Tuning an antibody against a FAM102A-like protein

A cysteine sat on one strand of the target site, flanked in sequence by two phenylalanines and sharing the surface with several lysines and a run of three glycines. The target was a FAM102A-like protein from Bilateria, possibly a single domain of it, and the binder was an antibody Fv.

Target sequence: MKKKRFKFQVNFSLEELSSVPFVNGIIFSKVRLLDGGGFSDISTREEVNNHRVKWNTKFCFHCKMSANASTGILDPCMCRVSVRK

Starting antibody: VH: EVQLQESGPSLVKPSQTLSLTCSVTGDSISNKYWSWIRKFPGNKLEYMGYIWYDDDTDYHPSLKSRISITRDTSKNQYYLQLNSVTTEDTATYYCASNYLRVWGAGTTVTVSS VL: DIVLTQSPATLSVTPGDSVSLSCRASQSINNNVHWYQQKSHESPRLLIKYAKTLQSGIPSRFSGSGSGTDFTLSINSVETEDFGMYFCQQFLTLLYTFGGGTKLEIK

The two are predicted to dock like this:
Amino acid sequence: MKKKRFKFQVNFSLEELSSVPFVNGIIFSKVRLLDGGGFSDISTREEVNNHRVKWNTKFCFHCKMSANASTGILDPCMCRVSVRK
Amino acid sequence: EVQLQESGPSLVKPSQTLSLTCSVTGDSISNKYWSWIRKFPGNKLEYMGYIWYDDDTDYHPSLKSRISITRDTSKNQYYLQLNSVTTEDTATYYCASNYLRVWGAGTTVTVSS
Amino acid sequence: DIVLTQSPATLSVTPGDSVSLSCRASQSINNNVHWYQQKSHESPRLLIKYAKTLQSGIPSRFSGSGSGTDFTLSINSVETEDFGMYFCQQFLTLLYTFGGGTKLEIK
Repeated sequence: MKKKRFKFQVNFSLEELSSVPFVNGIIFSKVRLLDGGGFSDISTREEVNNHRVKWNTKFCFHCKMSANASTGILDPCMCRVSVRK
Repeated sequence: EVQLQESGPSLVKPSQTLSLTCSVTGDSISNKYWSWIRKFPGNKLEYMGYIWYDDDTDYHPSLKSRISITRDTSKNQYYLQLNSVTTEDTATYYCASNYLRVWGAGTTVTVSS
Repeated sequence: DIVLTQSPATLSVTPGDSVSLSCRASQSINNNVHWYQQKSHESPRLLIKYAKTLQSGIPSRFSGSGSGTDFTLSINSVETEDFGMYFCQQFLTLLYTFGGGTKLEIK
């Protein structure tokens, strides 16, 4: 039993995207947890303004992560953010 | 697209065991957590518990002594077993995907003599 | 154990009225509240997620507000299709809990 699993609540804030290479359009983001429990959700669809998009969206989810019991170091857990039109 | 469907008996006698099956299509039960919920005749919802992809489970405190949630990944199904039922277990039973994103249509179970 | 208390239990209104439904948590749950609608013989339908984010495909007359312990679902100008049960749900803990529900019915 060298690994121990822990359940975490994750609060993920998707605030804004800056330096967008175009001046208009409507875009949203998809957030997907790749490990530890399978979460997926999308932000609101927001308009590009002054090369920025502001979503200010908070996602909450749970994930199960493994750690070395003696060191306490967590194994990597991947989350993907995709910006979509 | 993910779909869930409950199946099992619609009538169970008091003191017997209620056994329900949730069949999942459009996703694998090997990689999420899966839930059972019930709705009583008075329109009250109760979250009964879940099973994770590693068979870790947790249950509503009032049910812990008599509930079991299990799965069979080869059939892409997960199961509810509720022992020693009474008339107070009469409800519509739902299975649901993690975060309750997708619900089954529900199956009504009556506990009566 | 996190208890959600919904009020009122029943709300009788005429189409066109604007209404607010309350959900109060027994402890702070930040924004970890979803709101569901359930019509007769249907499964619950997600309306509002994370206390105030409108789910895709839900009419803009629905809105959510609140944080911490006190949450509100508002319907601006109720339509005939809006009658039914409304539930709040906490997801701060993995053993989710639901409010007792509010029945929205025609006057």

HC and LC mark the antibody's heavy and light chains, each numbered sequentially rather than by an antibody scheme. Every design made one swap in the baseline, the best design up to that point. All structures and binding effects here were computed, and it would take experiments to confirm them.

The first design, LC T93->I, was predicted to bind far less tightly than the baseline. The threonine, in CDR-L3, had only grazed target H62, and with isoleucine the antibody could not be placed reliably. So faint a contact did not explain so large a loss.

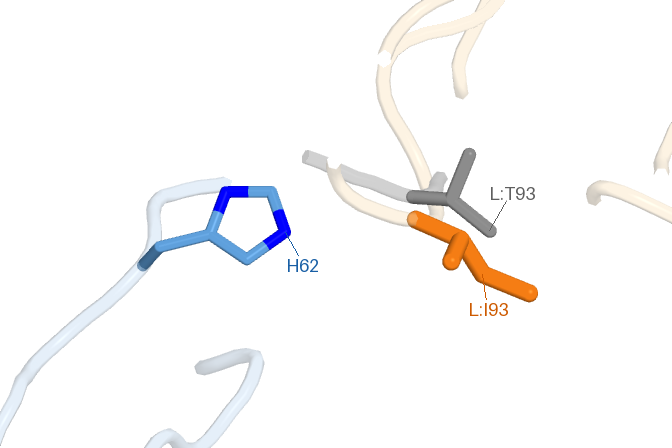
LC T93->I near target H62, with the old side chain in gray, the new one in orange and target residues in blue. In every panel, a dashed line is a polar contact in that particular model; the text goes by what most predictions agree on, which may be fewer bonds.

The computed effect of LC Y50->I, in CDR-L2, was roughly neutral. Tyrosine had hydrogen-bonded to target D41 and rested against F59 and C60. Isoleucine kept those last two contacts and added target K58, but the bond to D41 disappeared, as did one from the LC L92 backbone to target H62. The new packing may have offset those losses, and the baseline kept its tyrosine.

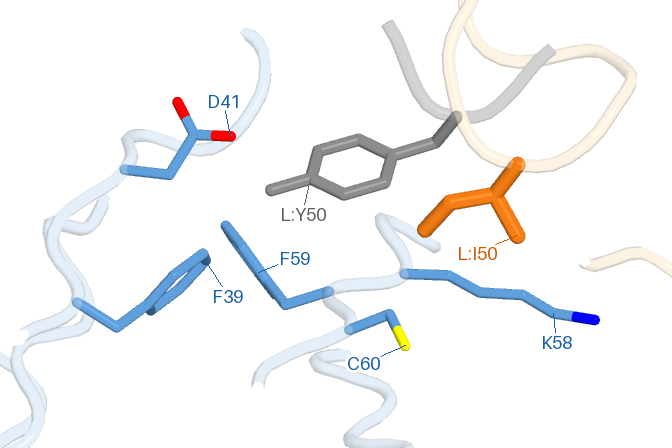
LC Y50->I with target F39, D41, K58, F59 and C60.

Making the swap LC N31->L in CDR-L1 brought little change in predicted binding. Asparagine had brushed target K58 and C60, while leucine brushed only K58, and HC W52 lost its contact with target K7. This position seemed peripheral, and the swap was not kept.

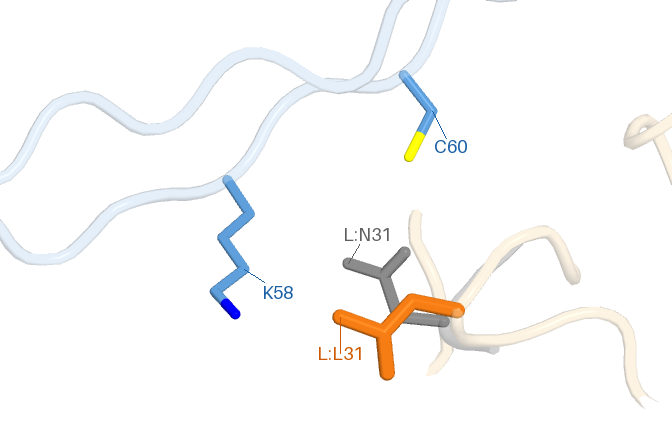
LC N31->L beside target K58 and C60.

The LC F91->V design formed a much weaker modelled complex than the baseline. The phenylalanine, in CDR-L3, had lain against target C60, whereas valine gave no dependable binding arrangement. Valine is also hydrophobic, but it was probably too short to cover the cysteine as the ring had.

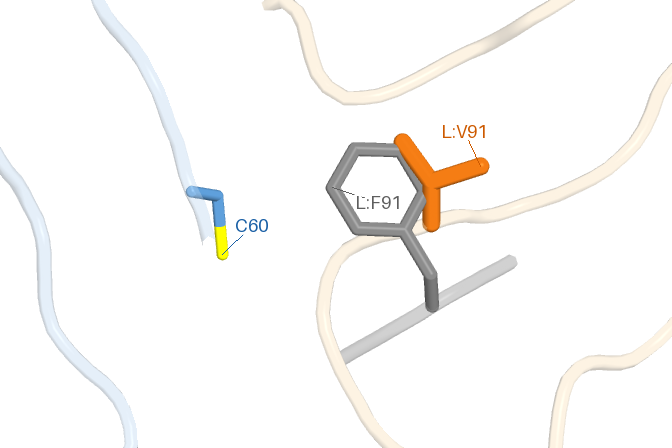
LC F91->V beside target C60.

The effect of HC Y50->F, in CDR-H2, was a large reduction in predicted binding. Tyrosine had made a hydrogen bond to target K7, and with phenylalanine the antibody's position became uncertain. The two side chains differ only by a hydroxyl, which suggested that this polar contact mattered.

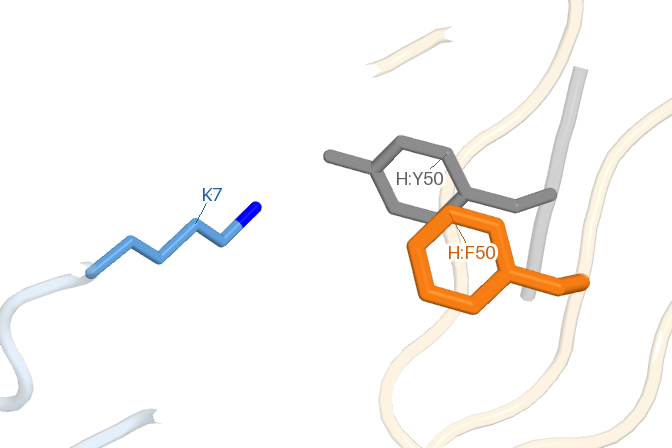
HC Y50->F beside target K7.

When the antibody took on HC N98->I in CDR-H3, the result was a steep loss of computed binding. Asparagine had hydrogen-bonded to the backbone of target G38, and isoleucine yielded no trustworthy complex. A branched, nonpolar side chain may have crowded the target's glycine loop while offering its backbone no polar partner.

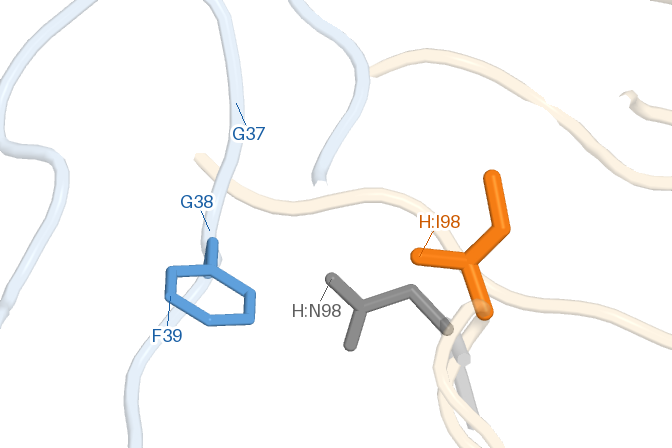
HC N98->I with target G37, G38 and F39.

The HC D56->S design was expected to bind far more weakly than the baseline. This CDR-H2 aspartate had formed salt bridges with both target K7 and K64. With serine the docking was unresolved, plausibly because a short, neutral side chain could not replace a negative charge shared by two lysines.

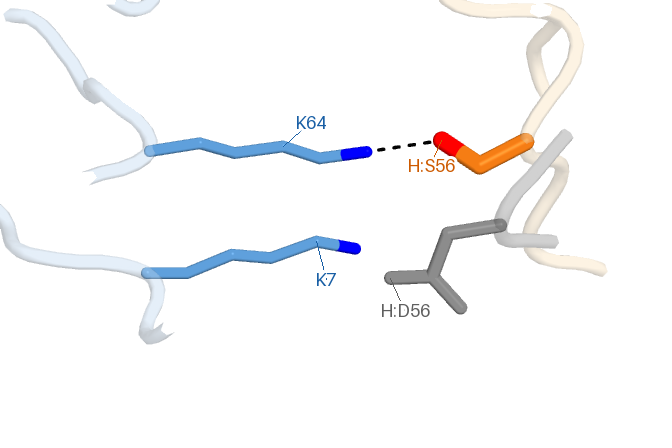
HC D56->S with target K7 and K64.

Judged against the baseline, LC L94->R in CDR-L3 sharply reduced predicted binding. Leucine had nestled against target K7 and H62, and the arginine design had no reliable placement. The swap likely spoiled that packing while bringing a positive charge close to the lysine.

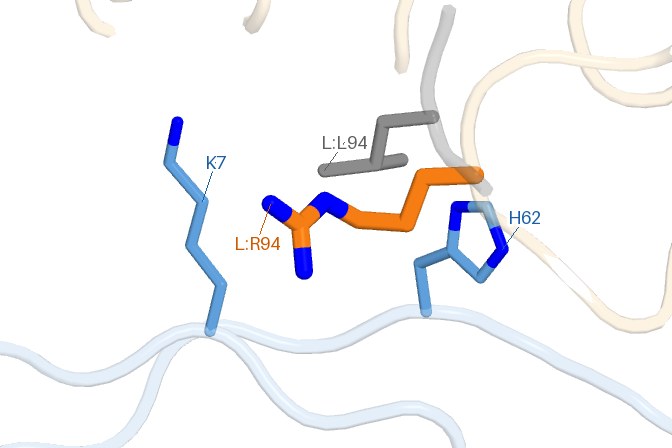
LC L94->R with target K7 and H62.

Introducing LC K49->N caused a large loss of modelled binding. Although a framework residue, the lysine had both packed against target D41 and formed a salt bridge with it. Asparagine left the binding geometry unsettled, presumably because it lacked the reach and charge to do the same.

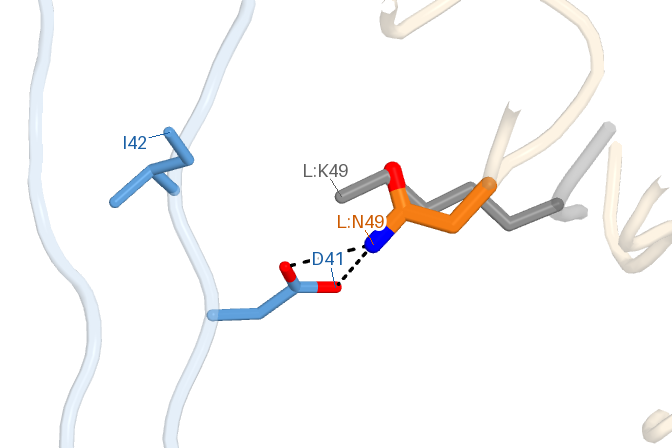
LC K49->N with target D41 and I42.

The LC L94->D design was predicted to bind less tightly than the baseline. Leucine's contacts with target K7 and H62 again gave way to an uncertain arrangement. The penalty was smaller than with arginine, perhaps because an acid suited the nearby lysine better, but losses with both charges pointed to a need for nonpolar packing.

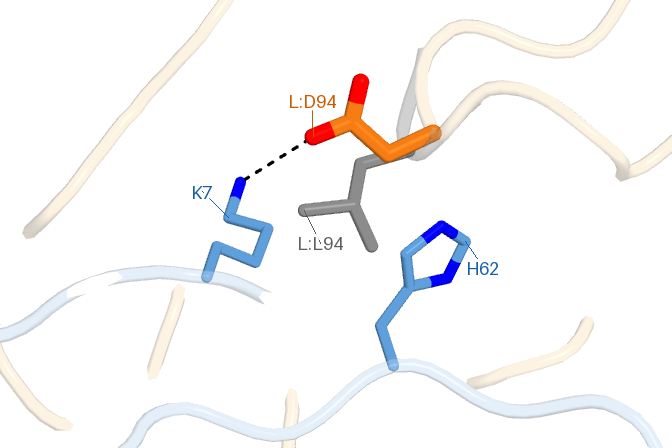
LC L94->D with target K7 and H62.

The computed effect of HC N98->G was a large improvement, and this design became the baseline. Glycine gave up the hydrogen bond to target G38 and made no lasting target contact itself, yet HC K32, W52 and Y99 all gained packing against target G37. Removing the side chain apparently let the glycine loop settle closer. That reading also fitted the isoleucine result, with room mattering more here than the hydrogen bond.

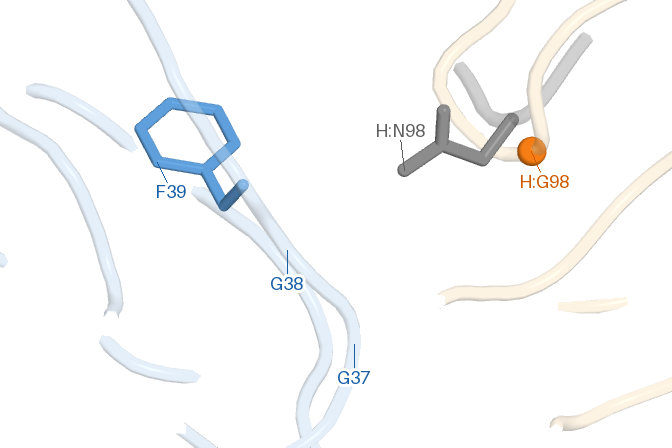
HC N98->G with target G37, G38 and F39.

Adding LC F91->N to this baseline produced a severe drop in predicted binding. Where phenylalanine had covered target C60, asparagine gave no clearly defined complex. A smaller nonpolar residue and a smaller polar one had now both fared poorly, suggesting that the ring's broad surface was what counted.

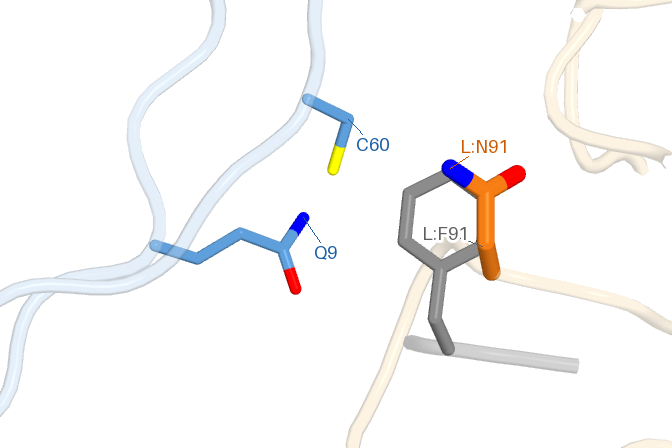
LC F91->N with target Q9 and C60.

The modelled complex with HC Y99->E, in CDR-H3, was less tight than the baseline. Tyrosine had pressed against target G37, F39 and F61 and hydrogen-bonded to the backbone of H62. Glutamate merely skimmed F39, F61 and H62. HC K32 and W52 also lost their packing against target G37, as did LC K49 against target D41. A charged side chain was probably a poor match for this aromatic patch.

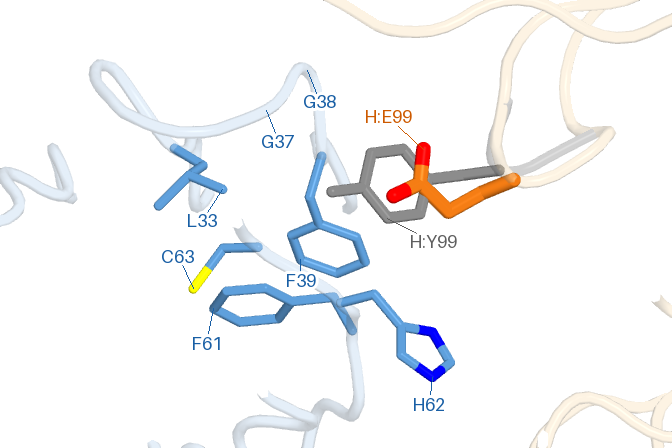
HC Y99->E among target residues including G37, F39, F61 and H62.

The effect of LC N30->D, in CDR-L1, was an improvement in predicted binding, and the swap joined HC N98->G in the baseline. Asparagine had made no consistent contact with the target, while aspartate formed a salt bridge with target K58. The two are nearly the same shape, so the added charge was the likely source of the gain.

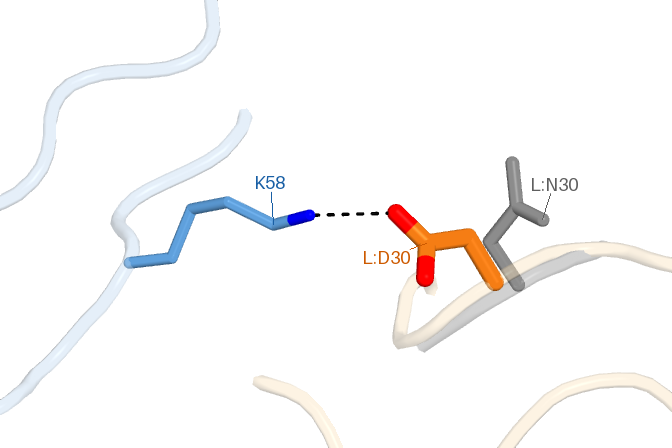
LC N30->D beside target K58.

Giving the antibody LC S56->G in CDR-L2 left computed binding about the same, and the baseline stood. Serine had lightly touched target I42, and glycine made no persistent contact, so that touch seemed to contribute little.

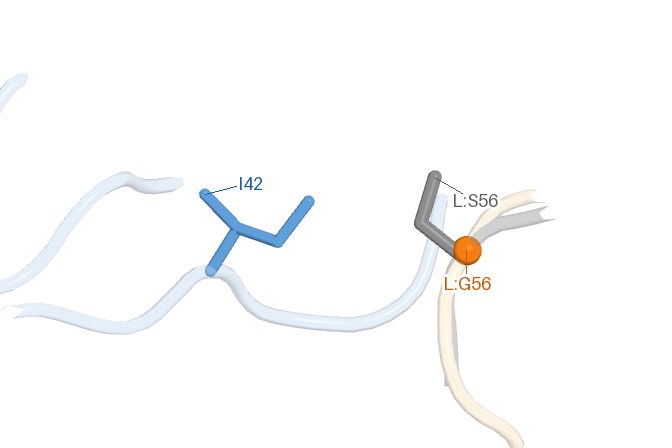
LC S56->G beside target I42.

The best design overall carried HC N98->G and LC N30->D. It was predicted to bind far better than the starting antibody, and its interface was modelled with confidence.

Final antibody: VH: EVQLQESGPSLVKPSQTLSLTCSVTGDSISNKYWSWIRKFPGNKLEYMGYIWYDDDTDYHPSLKSRISITRDTSKNQYYLQLNSVTTEDTATYYCASGYLRVWGAGTTVTVSS VL: DIVLTQSPATLSVTPGDSVSLSCRASQSIDNNVHWYQQKSHESPRLLIKYAKTLQSGIPSRFSGSGSGTDFTLSINSVETEDFGMYFCQQFLTLLYTFGGGTKLEIK

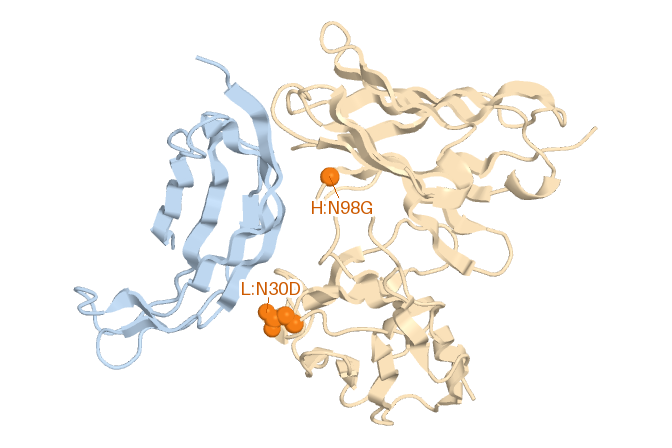
The final complex, with the target in pale blue, the antibody in pale orange and the swaps HC N98->G and LC N30->D as orange spheres.

Taken together, the predictions favored a binder that answered the target's charges: an acid at HC 56 for target K7 and K64, an acid at LC 30 for target K58, and a lysine at LC 49 for target D41. Salt bridges from HC D54 to target R5 and K64, and from HC R101 to target D41, fitted that pattern but were never tested by a swap. The predictions also favored a tyrosine hydroxyl at HC 50 for target K7, aromatic rings at LC 91 over target C60 and at HC 99 against target F39 and F61, and a nonpolar side chain at LC 94.

Beside the target's glycine loop, they favored leaving room, with glycine at HC 98. LC 31, 50 and 56 each tolerated the one swap tried. The changes to avoid were branched bulk at HC 98, either charge at LC 94, isoleucine at LC 93, and removal of the key rings, hydroxyl or salt bridges.